Interviewer: What is the target?

Designer: A DUF365 domain-containing protein, or possibly one domain of it, paired with a 63-residue minibinder.

Interviewer: Here is the target sequence: MSGEVAGVIFPVPKHLVDRLLVEKRNVFVKYVGRNGLSRLSIKHRVLFYASEASKEIVGEGTIAEIGLLTPREVLQKYGKQVFLNEIELGEYIHLQPNRDSSKKLLVLVLTKIKRYTKPKFFEKPISMSGLYLSKENYRKLLNQN

And the starting binder: VTEEQLEELRELLREEARINTGPNREHDFLDLVFYYLKGKGASKEEIKKYSQYFPDQRPEFYQ

This is the structural model for those sequences.
């Protein structure tokens, strides 16, 4: 990454992406590694890459809040705004080895959420760790349509 | 969970194994399994079952 960061591309399955883009569940959570995604900040963009066979970027949101919170803190503060419901979040945290209730999640509260009228093509797969996106590459993606 | 869905998941995991070399790789594999299967309506038990088949230390699943 040689340019100023504008955001990140995350692969999220289409069904879960629809919760963020249509159902207005605007809080994204994910466990990340040490220093994972540490370059993200308020006003950065999160682009959603539909990870199934389509390999398309289908929408975006803008980071309004960013933090590291335990699962209990996430539920207490955001509740039903989280893109996983309480049952699903519990399943998520207990599936992962070496995770317990004290391990903090990366929390991204999104605003200005929009679905693109035409998905944007991205020819190579994006890792579940996400891909930082430079300002220049963000502009290039927006100009495809 | 259908056999077609499992094959699609294997392909997604093969790509993830090829491109993800970071320190969080093991967790990222489990995130991928969880997100895919939950999106397809799999039960908690199915997700747990298939999470056992795709640890990051089993390269034969990713060839």
């Amino acid at each position: 990454m040689s340019g100023e960061v504008a955001g990140v591309i995350f692969p999220v399955p289409k069904h879960l992406v629809d919760r963020l883009l249509v159902e207005k569940r605007n809080v994204f959570v994910k466990y990340v590694g040490r220093n994972g995604l540490s370059r993200l900040s308020i006003k950065h963009r999160v682009l959603f890459y539909a990870s199934e066979a389509s390999k398309e970027i289908v929408g975006e949101g803008t980071i309004a809040e960013i933090g590291l919170l335990t699962p209990r803190e996430v539920l207490q503060k955001y509740g039903k705004q989280v893109f996983l419901n309480e049952i699903e979040l519990g399943e998520y945290i207990h599936l992962q080895p070496n995770r317990d209730s004290s391990k903090k999640l990366l929390v991204l509260v999104l605003t200005k959420i929009k679905r693109y009228t035409k998905p944007k093509f991205f020819e190579k797969p994006i890792s579940m760790s996400g891909l930082y996106l430079s300002k220049e590459n963000y502009r290039k993606l927006l100009n495809q349509n | 969970v259908t056999e077609e869905q499992l094959e699609e998941l294997r392909e997604l995991l093969r790509e993830e194994a090829r491109i993800n070399t970071g320190p969080n790789r093991e967790h990222d594999f489990l995130d991928l399994v969880f997100y895919y299967l939950k999106g397809k309506g799999a039960s908690k038990e199915e997700i747990k079952k298939y999470s056992q088949y795709f640890p990051d230390q089993r390269p034969e699943f990713y060839q």

Where is the site?

Designer: It spans the target's loop from P125 to S129, the stretch from K30 to G33, and a helix bearing E91, Y92 and L95, with the loop that follows. The structures are computed rather than measured, and every effect on binding is a judgment from a model's scoring of the interface. Each step alters the best binder so far, the parent.

Interviewer: What happens with D to K at position 28?

Designer: In the binder's second helix, D28 forms a salt bridge with target K30 and rests against M128 and S129. Computed binding goes down sharply. No reliable pose emerges, probably because two positive charges now face each other.

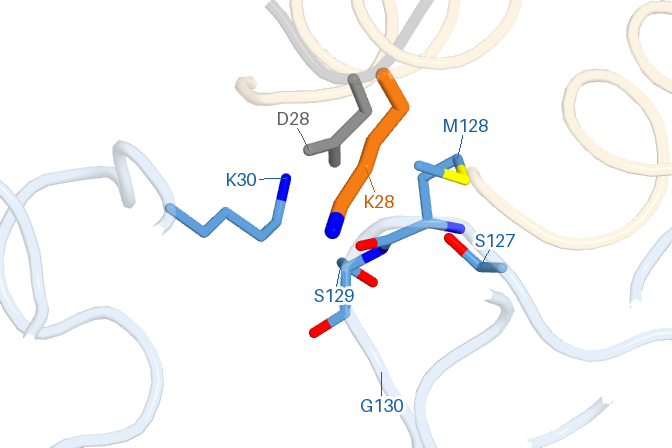
D to K at 28 near target K30, with the old side chain gray, the new one orange and target residues blue, as in every close-up. Each close-up shows one of several predicted models, with close polar atoms joined by dashes; a bond that most other predictions lack is treated as absent in the text.

Interviewer: And H to N at position 27?

Designer: H27, in the same helix, hydrogen-bonds to target R99. The predicted effect is positive, and this becomes the parent. Asparagine keeps that bond, adds one from its own backbone to R99 and reaches the backbone of target Y31. The compact amide may fit these partners better.

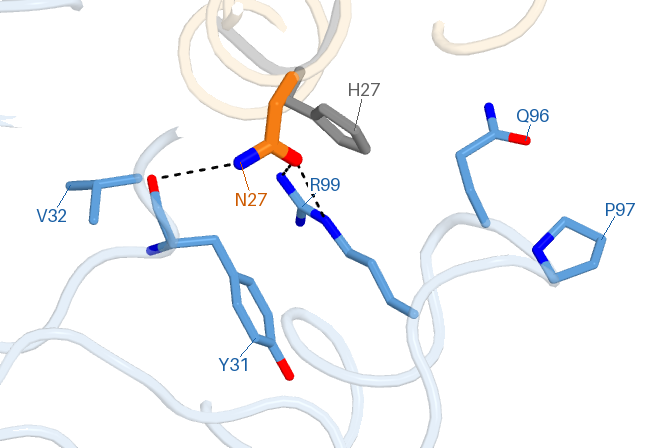
H to N at 27, with target Y31 and R99.

Interviewer: E to D at position 16?

Designer: From the first helix, E16 lies against target S127 and M128, hydrogen-bonding to the latter's backbone. Predicted affinity is lower. Aspartate keeps those contacts, and binder D28 gains a backbone partner in target S129, so the contacts leave the drop unexplained.

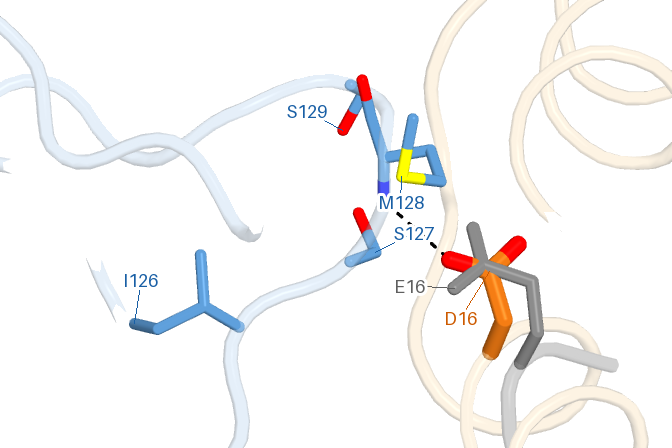
E to D at 16, with target S127 and M128.

Interviewer: What about K to A at position 44 with E to D at 60?

Designer: Both are in the third helix, where K44 touches target E91 and E60 has no lasting contact. The pair outperforms the parent in silico, and both carry forward. A44 still touches E91 and D60 stays clear, so this step alone credits neither.

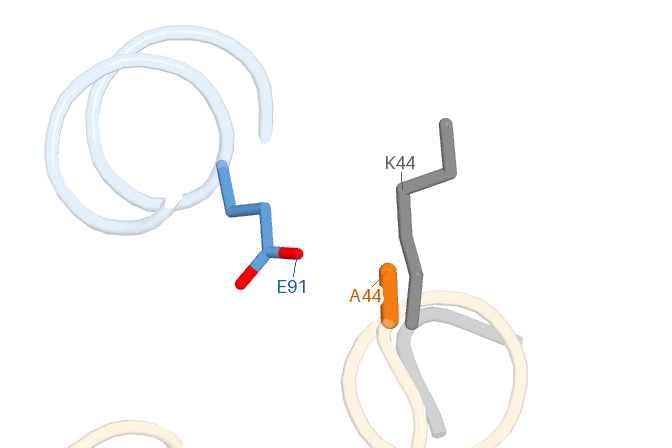
K to A at 44, with target E91.

Interviewer: And A back to K at position 44?

Designer: A44 sits against target E91. The reversal is inferior by the score, so alanine stays. Lysine touches E91 without forming a salt bridge. That suggests alanine contributes to the previous gain, perhaps by favoring the helix.

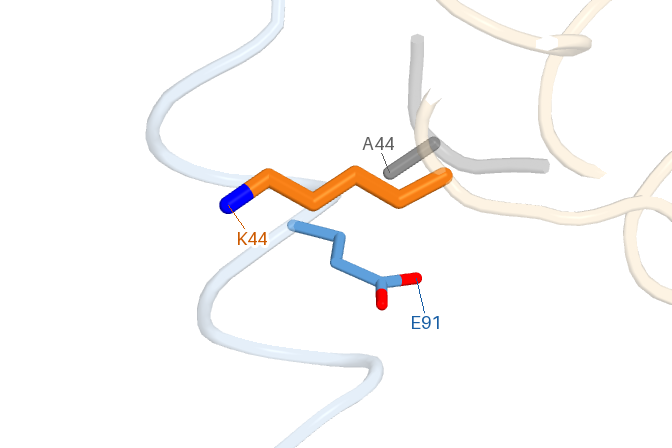
A to K at 44, with target E91.

Interviewer: R to M at position 18?

Designer: R18, in the first helix, only grazes target P125. Computed binding goes down. Methionine makes no stable contact, while binder E16 and N20 gain hydrogen bonds to target S127 and N20 loses its packing there. These shifts offer no clear cause.

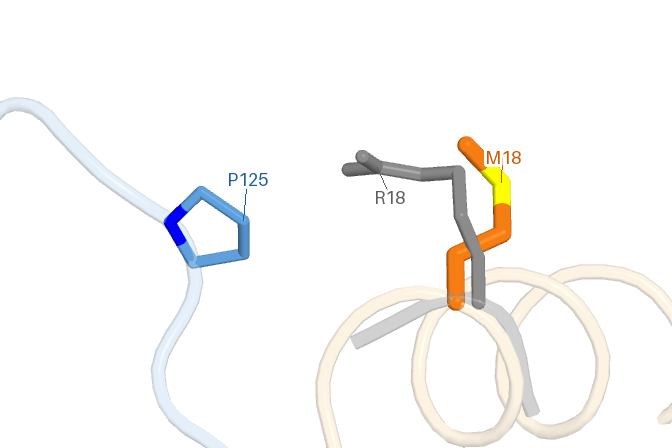
R to M at 18, with target P125.

Interviewer: F to S at position 34?

Designer: F34, in the second helix, nestles among target L84, E88, E91, Y92 and L95. The predicted effect is strongly negative. Serine just brushes L95, presumably leaving the patch uncovered. Binder N24 also loses its bond to target G33, and binder Y35 leaves target F83.

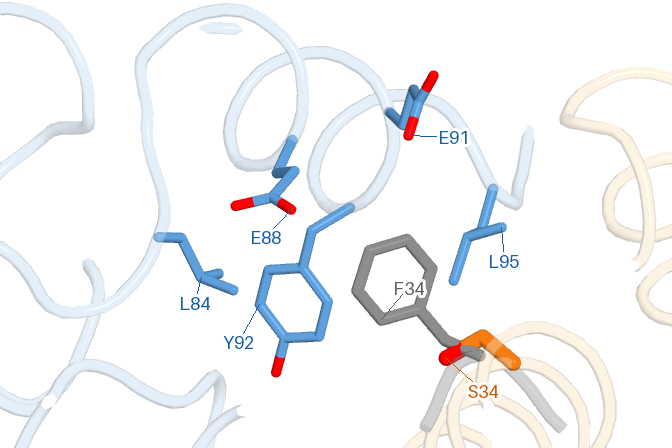
F to S at 34, with target L84, Y92 and L95.

Interviewer: And F to L at position 34?

Designer: This replaces the same ring, spanning target L84 to L95. It underperforms the parent in silico, though less than serine does. Leucine reaches only Y92 and L95, and the same neighboring contacts go. Being hydrophobic apparently makes up for only part of the ring.

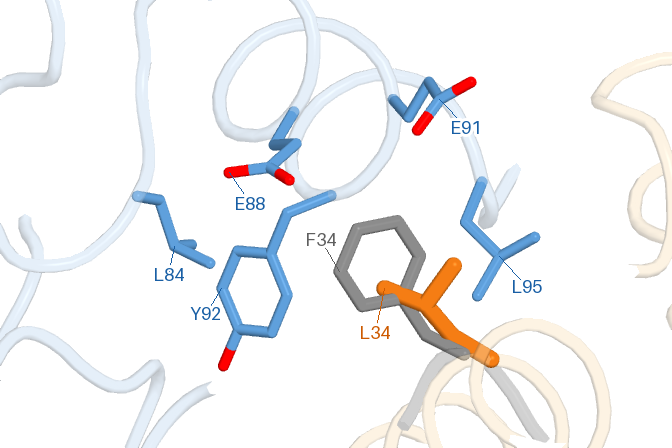
F to L at 34, with target Y92 and L95.

Interviewer: E to I at position 16, plus L to V at 32?

Designer: E16 holds target S127 and M128, and L32, in the second helix, also meets M128. Predicted affinity is much lower. Valine keeps M128, but isoleucine touches only S127 and cannot supply the side-chain hydrogen bond. Binder D28 trades its K30 salt bridge for bonds to target S127 and M128. Either replacement could be responsible.

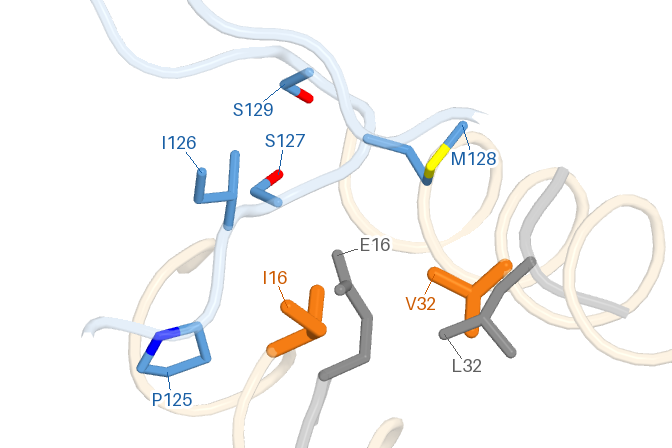
E to I at 16 and L to V at 32, with target S127 and M128.

Interviewer: E to Y at position 16?

Designer: Again the glutamate bonded to target M128 is replaced. The variant is far inferior by the score. It has no trustworthy pose; a bulky ring may simply not fit against this loop.

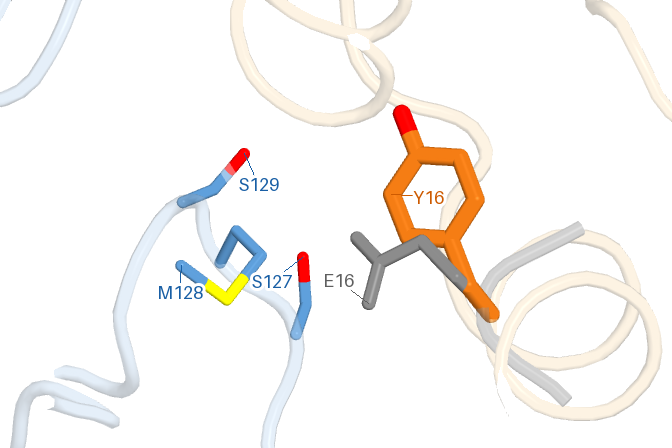
E to Y at 16, with target S127 to S129.

Interviewer: How does F to M at position 34 fare?

Designer: The parent still has phenylalanine across the target's helix and L84. With methionine, computed binding goes down. It retains E91, Y92 and L95 but misses L84 and E88, and binder Y35 loses target F83. A flexible chain seems a poor substitute for a flat ring.

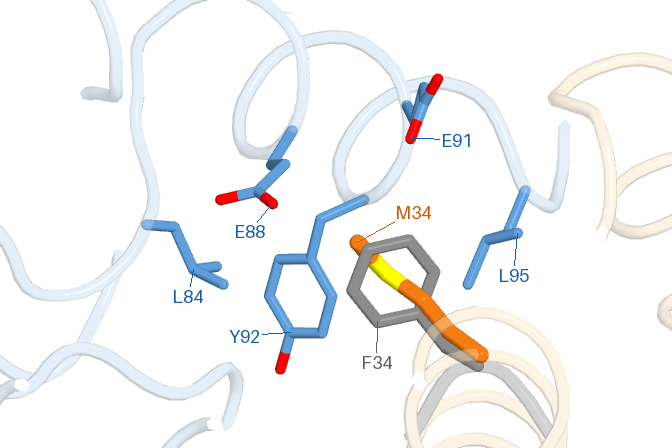
F to M at 34, with target E91, Y92 and L95.

Interviewer: E to H at position 15 with D to G at 31?

Designer: E15, in the first helix, skims target P125. D31, in the second, forms salt bridges with target K30 and R99 and hydrogen-bonds to Y92. The predicted effect is negative. Histidine settles against P125, but glycine only grazes Y92, Q96 and M128. Losing D31's polar network is a plausible cause, though neither replacement is tested alone.

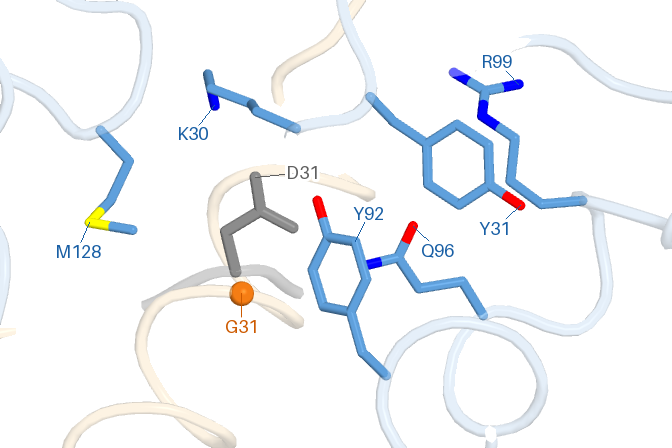
D to G at 31, with target K30, Y92 and R99.

Interviewer: D to E at position 28?

Designer: D28 pairs with target K30 beside M128 and S129. Predicted affinity is lower. Glutamate preserves all three contacts, yet binder N24 loses its bond to target G33. The extra length may nudge the neighboring loop.

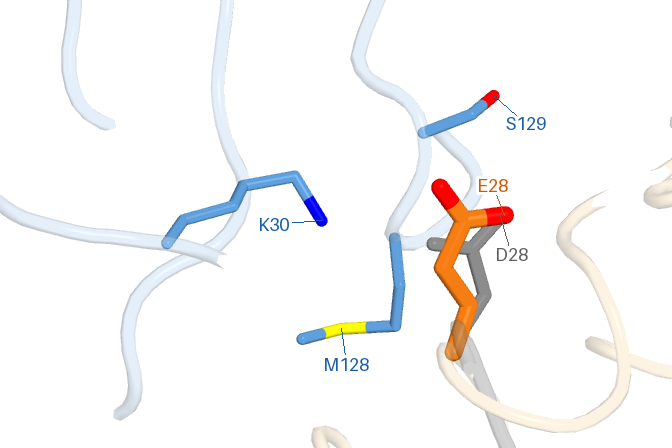
D to E at 28, with target K30, M128 and S129.

Interviewer: N to S at position 24?

Designer: N24, in that binder loop, lies against target V32 and G33 and hydrogen-bonds to the G33 backbone. Serine underperforms badly in silico. No dependable pose is found, so I can only infer that it is too short to replace the amide.

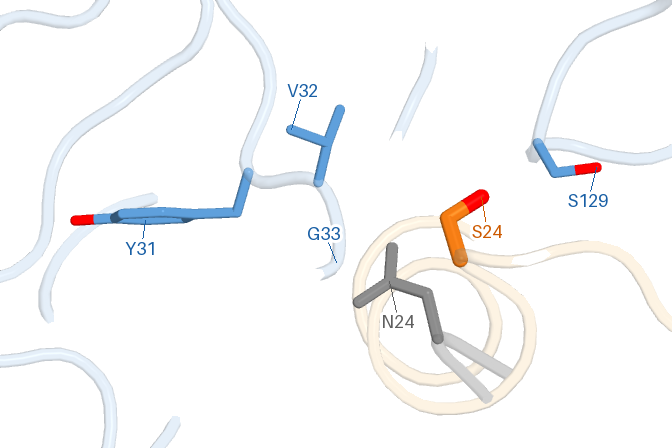
N to S at 24, with target V32 and G33.

Interviewer: F to Y at position 34?

Designer: F34 covers the patch around target Y92. Computed binding is essentially unchanged, and the parent keeps phenylalanine. Tyrosine sits on E91, Y92 and L95 and hydrogen-bonds to E91 and the E88 backbone, but loses L84. Keeping the ring seems to matter more than adding those bonds.

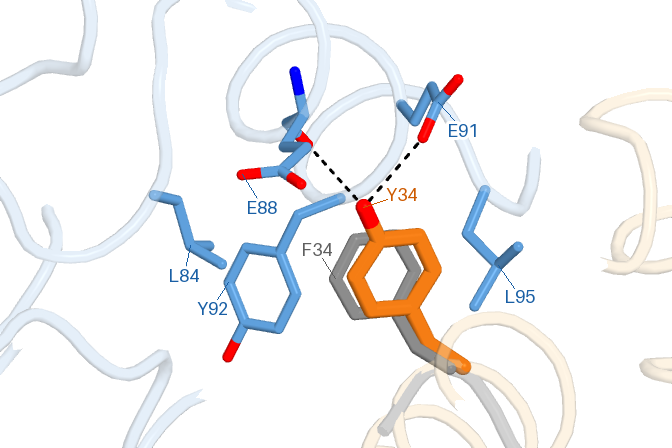
F to Y at 34, with target E88, E91 and Y92.

Interviewer: N to T at position 20 with D to L at 28?

Designer: Loop residue N20 touches target S127, while D28 bridges to target K30. This pair is inferior by the score. Threonine hydrogen-bonds to S127, and leucine keeps M128 and S129 but forfeits the salt bridge. That loss may be the cause, although the two effects cannot be separated.

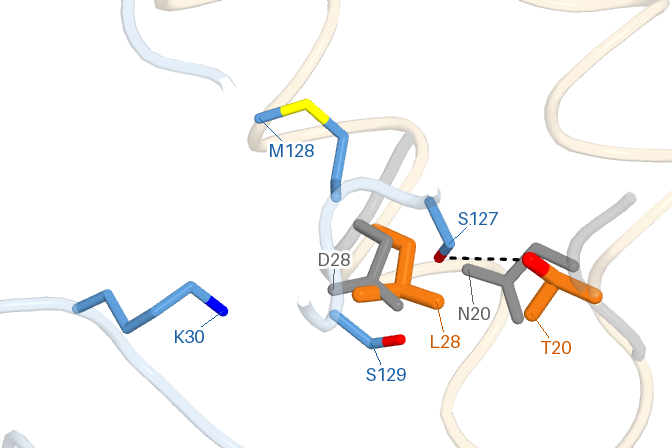
N to T at 20 and D to L at 28, with target K30 and S127.

Interviewer: P to Y at position 55?

Designer: P55, in the third helix, has no consistent contact with the target. Predicted affinity is much higher, so the replacement is kept. Tyrosine lies against target P97 and N98 and hydrogen-bonds to N98. Binder L30 gains P97, F34 exchanges L84 and L95 for Q96, and Y35 leaves F83. The ring probably extends the interface, and removing proline may also help the helix.

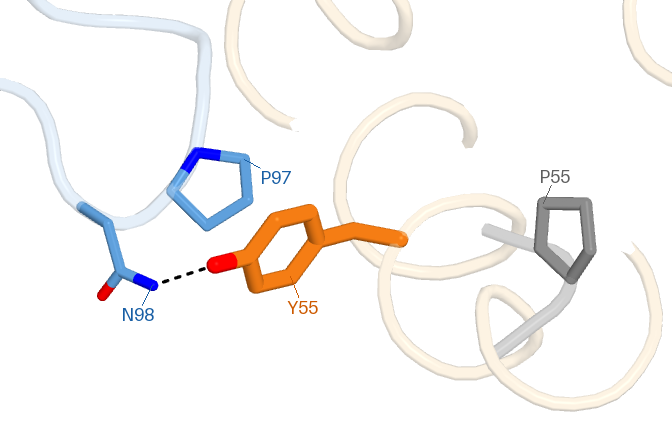
P to Y at 55, with target P97 and N98.

Interviewer: Which design is best overall?

Designer: That one, combining N27, A44, Y55 and D60. It is far superior to the start by the score, with a confidently predicted interface.

Its sequence is: VTEEQLEELRELLREEARINTGPNRENDFLDLVFYYLKGKGASAEEIKKYSQYFYDQRPDFYQ

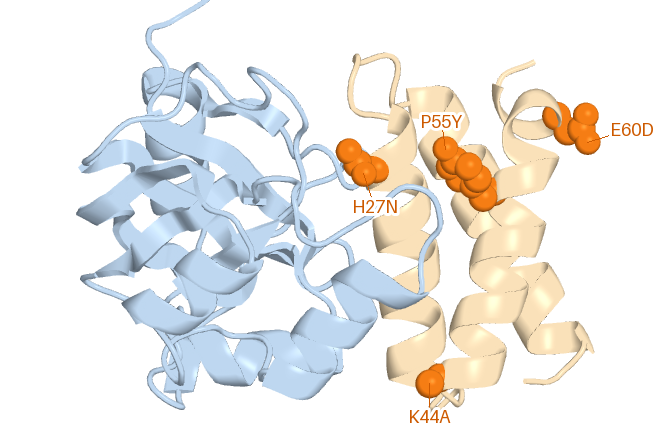
The final complex, with the target pale blue, the binder pale orange and side chains differing from the start as orange spheres.

Interviewer: What does this target want from a binder?

Designer: The predictions favor acids facing its basic residues: aspartate at binder position 28 for K30 and, less certainly, at 31 for K30 and R99. They favor glutamate at 16 against M128, and asparagines at 24 and 27 near the Y31 to G33 backbone and R99. Aromatic rings suit 34, over target Y92, and 55, against P97 and N98. Binder I19, L32 and Y35 provide further packing, though none is varied alone. Alanine is preferred to lysine at 44, and arginine to methionine at 18. The predictions argue against positive charge at 28, a bulky ring at 16, serine at 24, losing the ring at 34, and even changing the length of the acids at 16 and 28.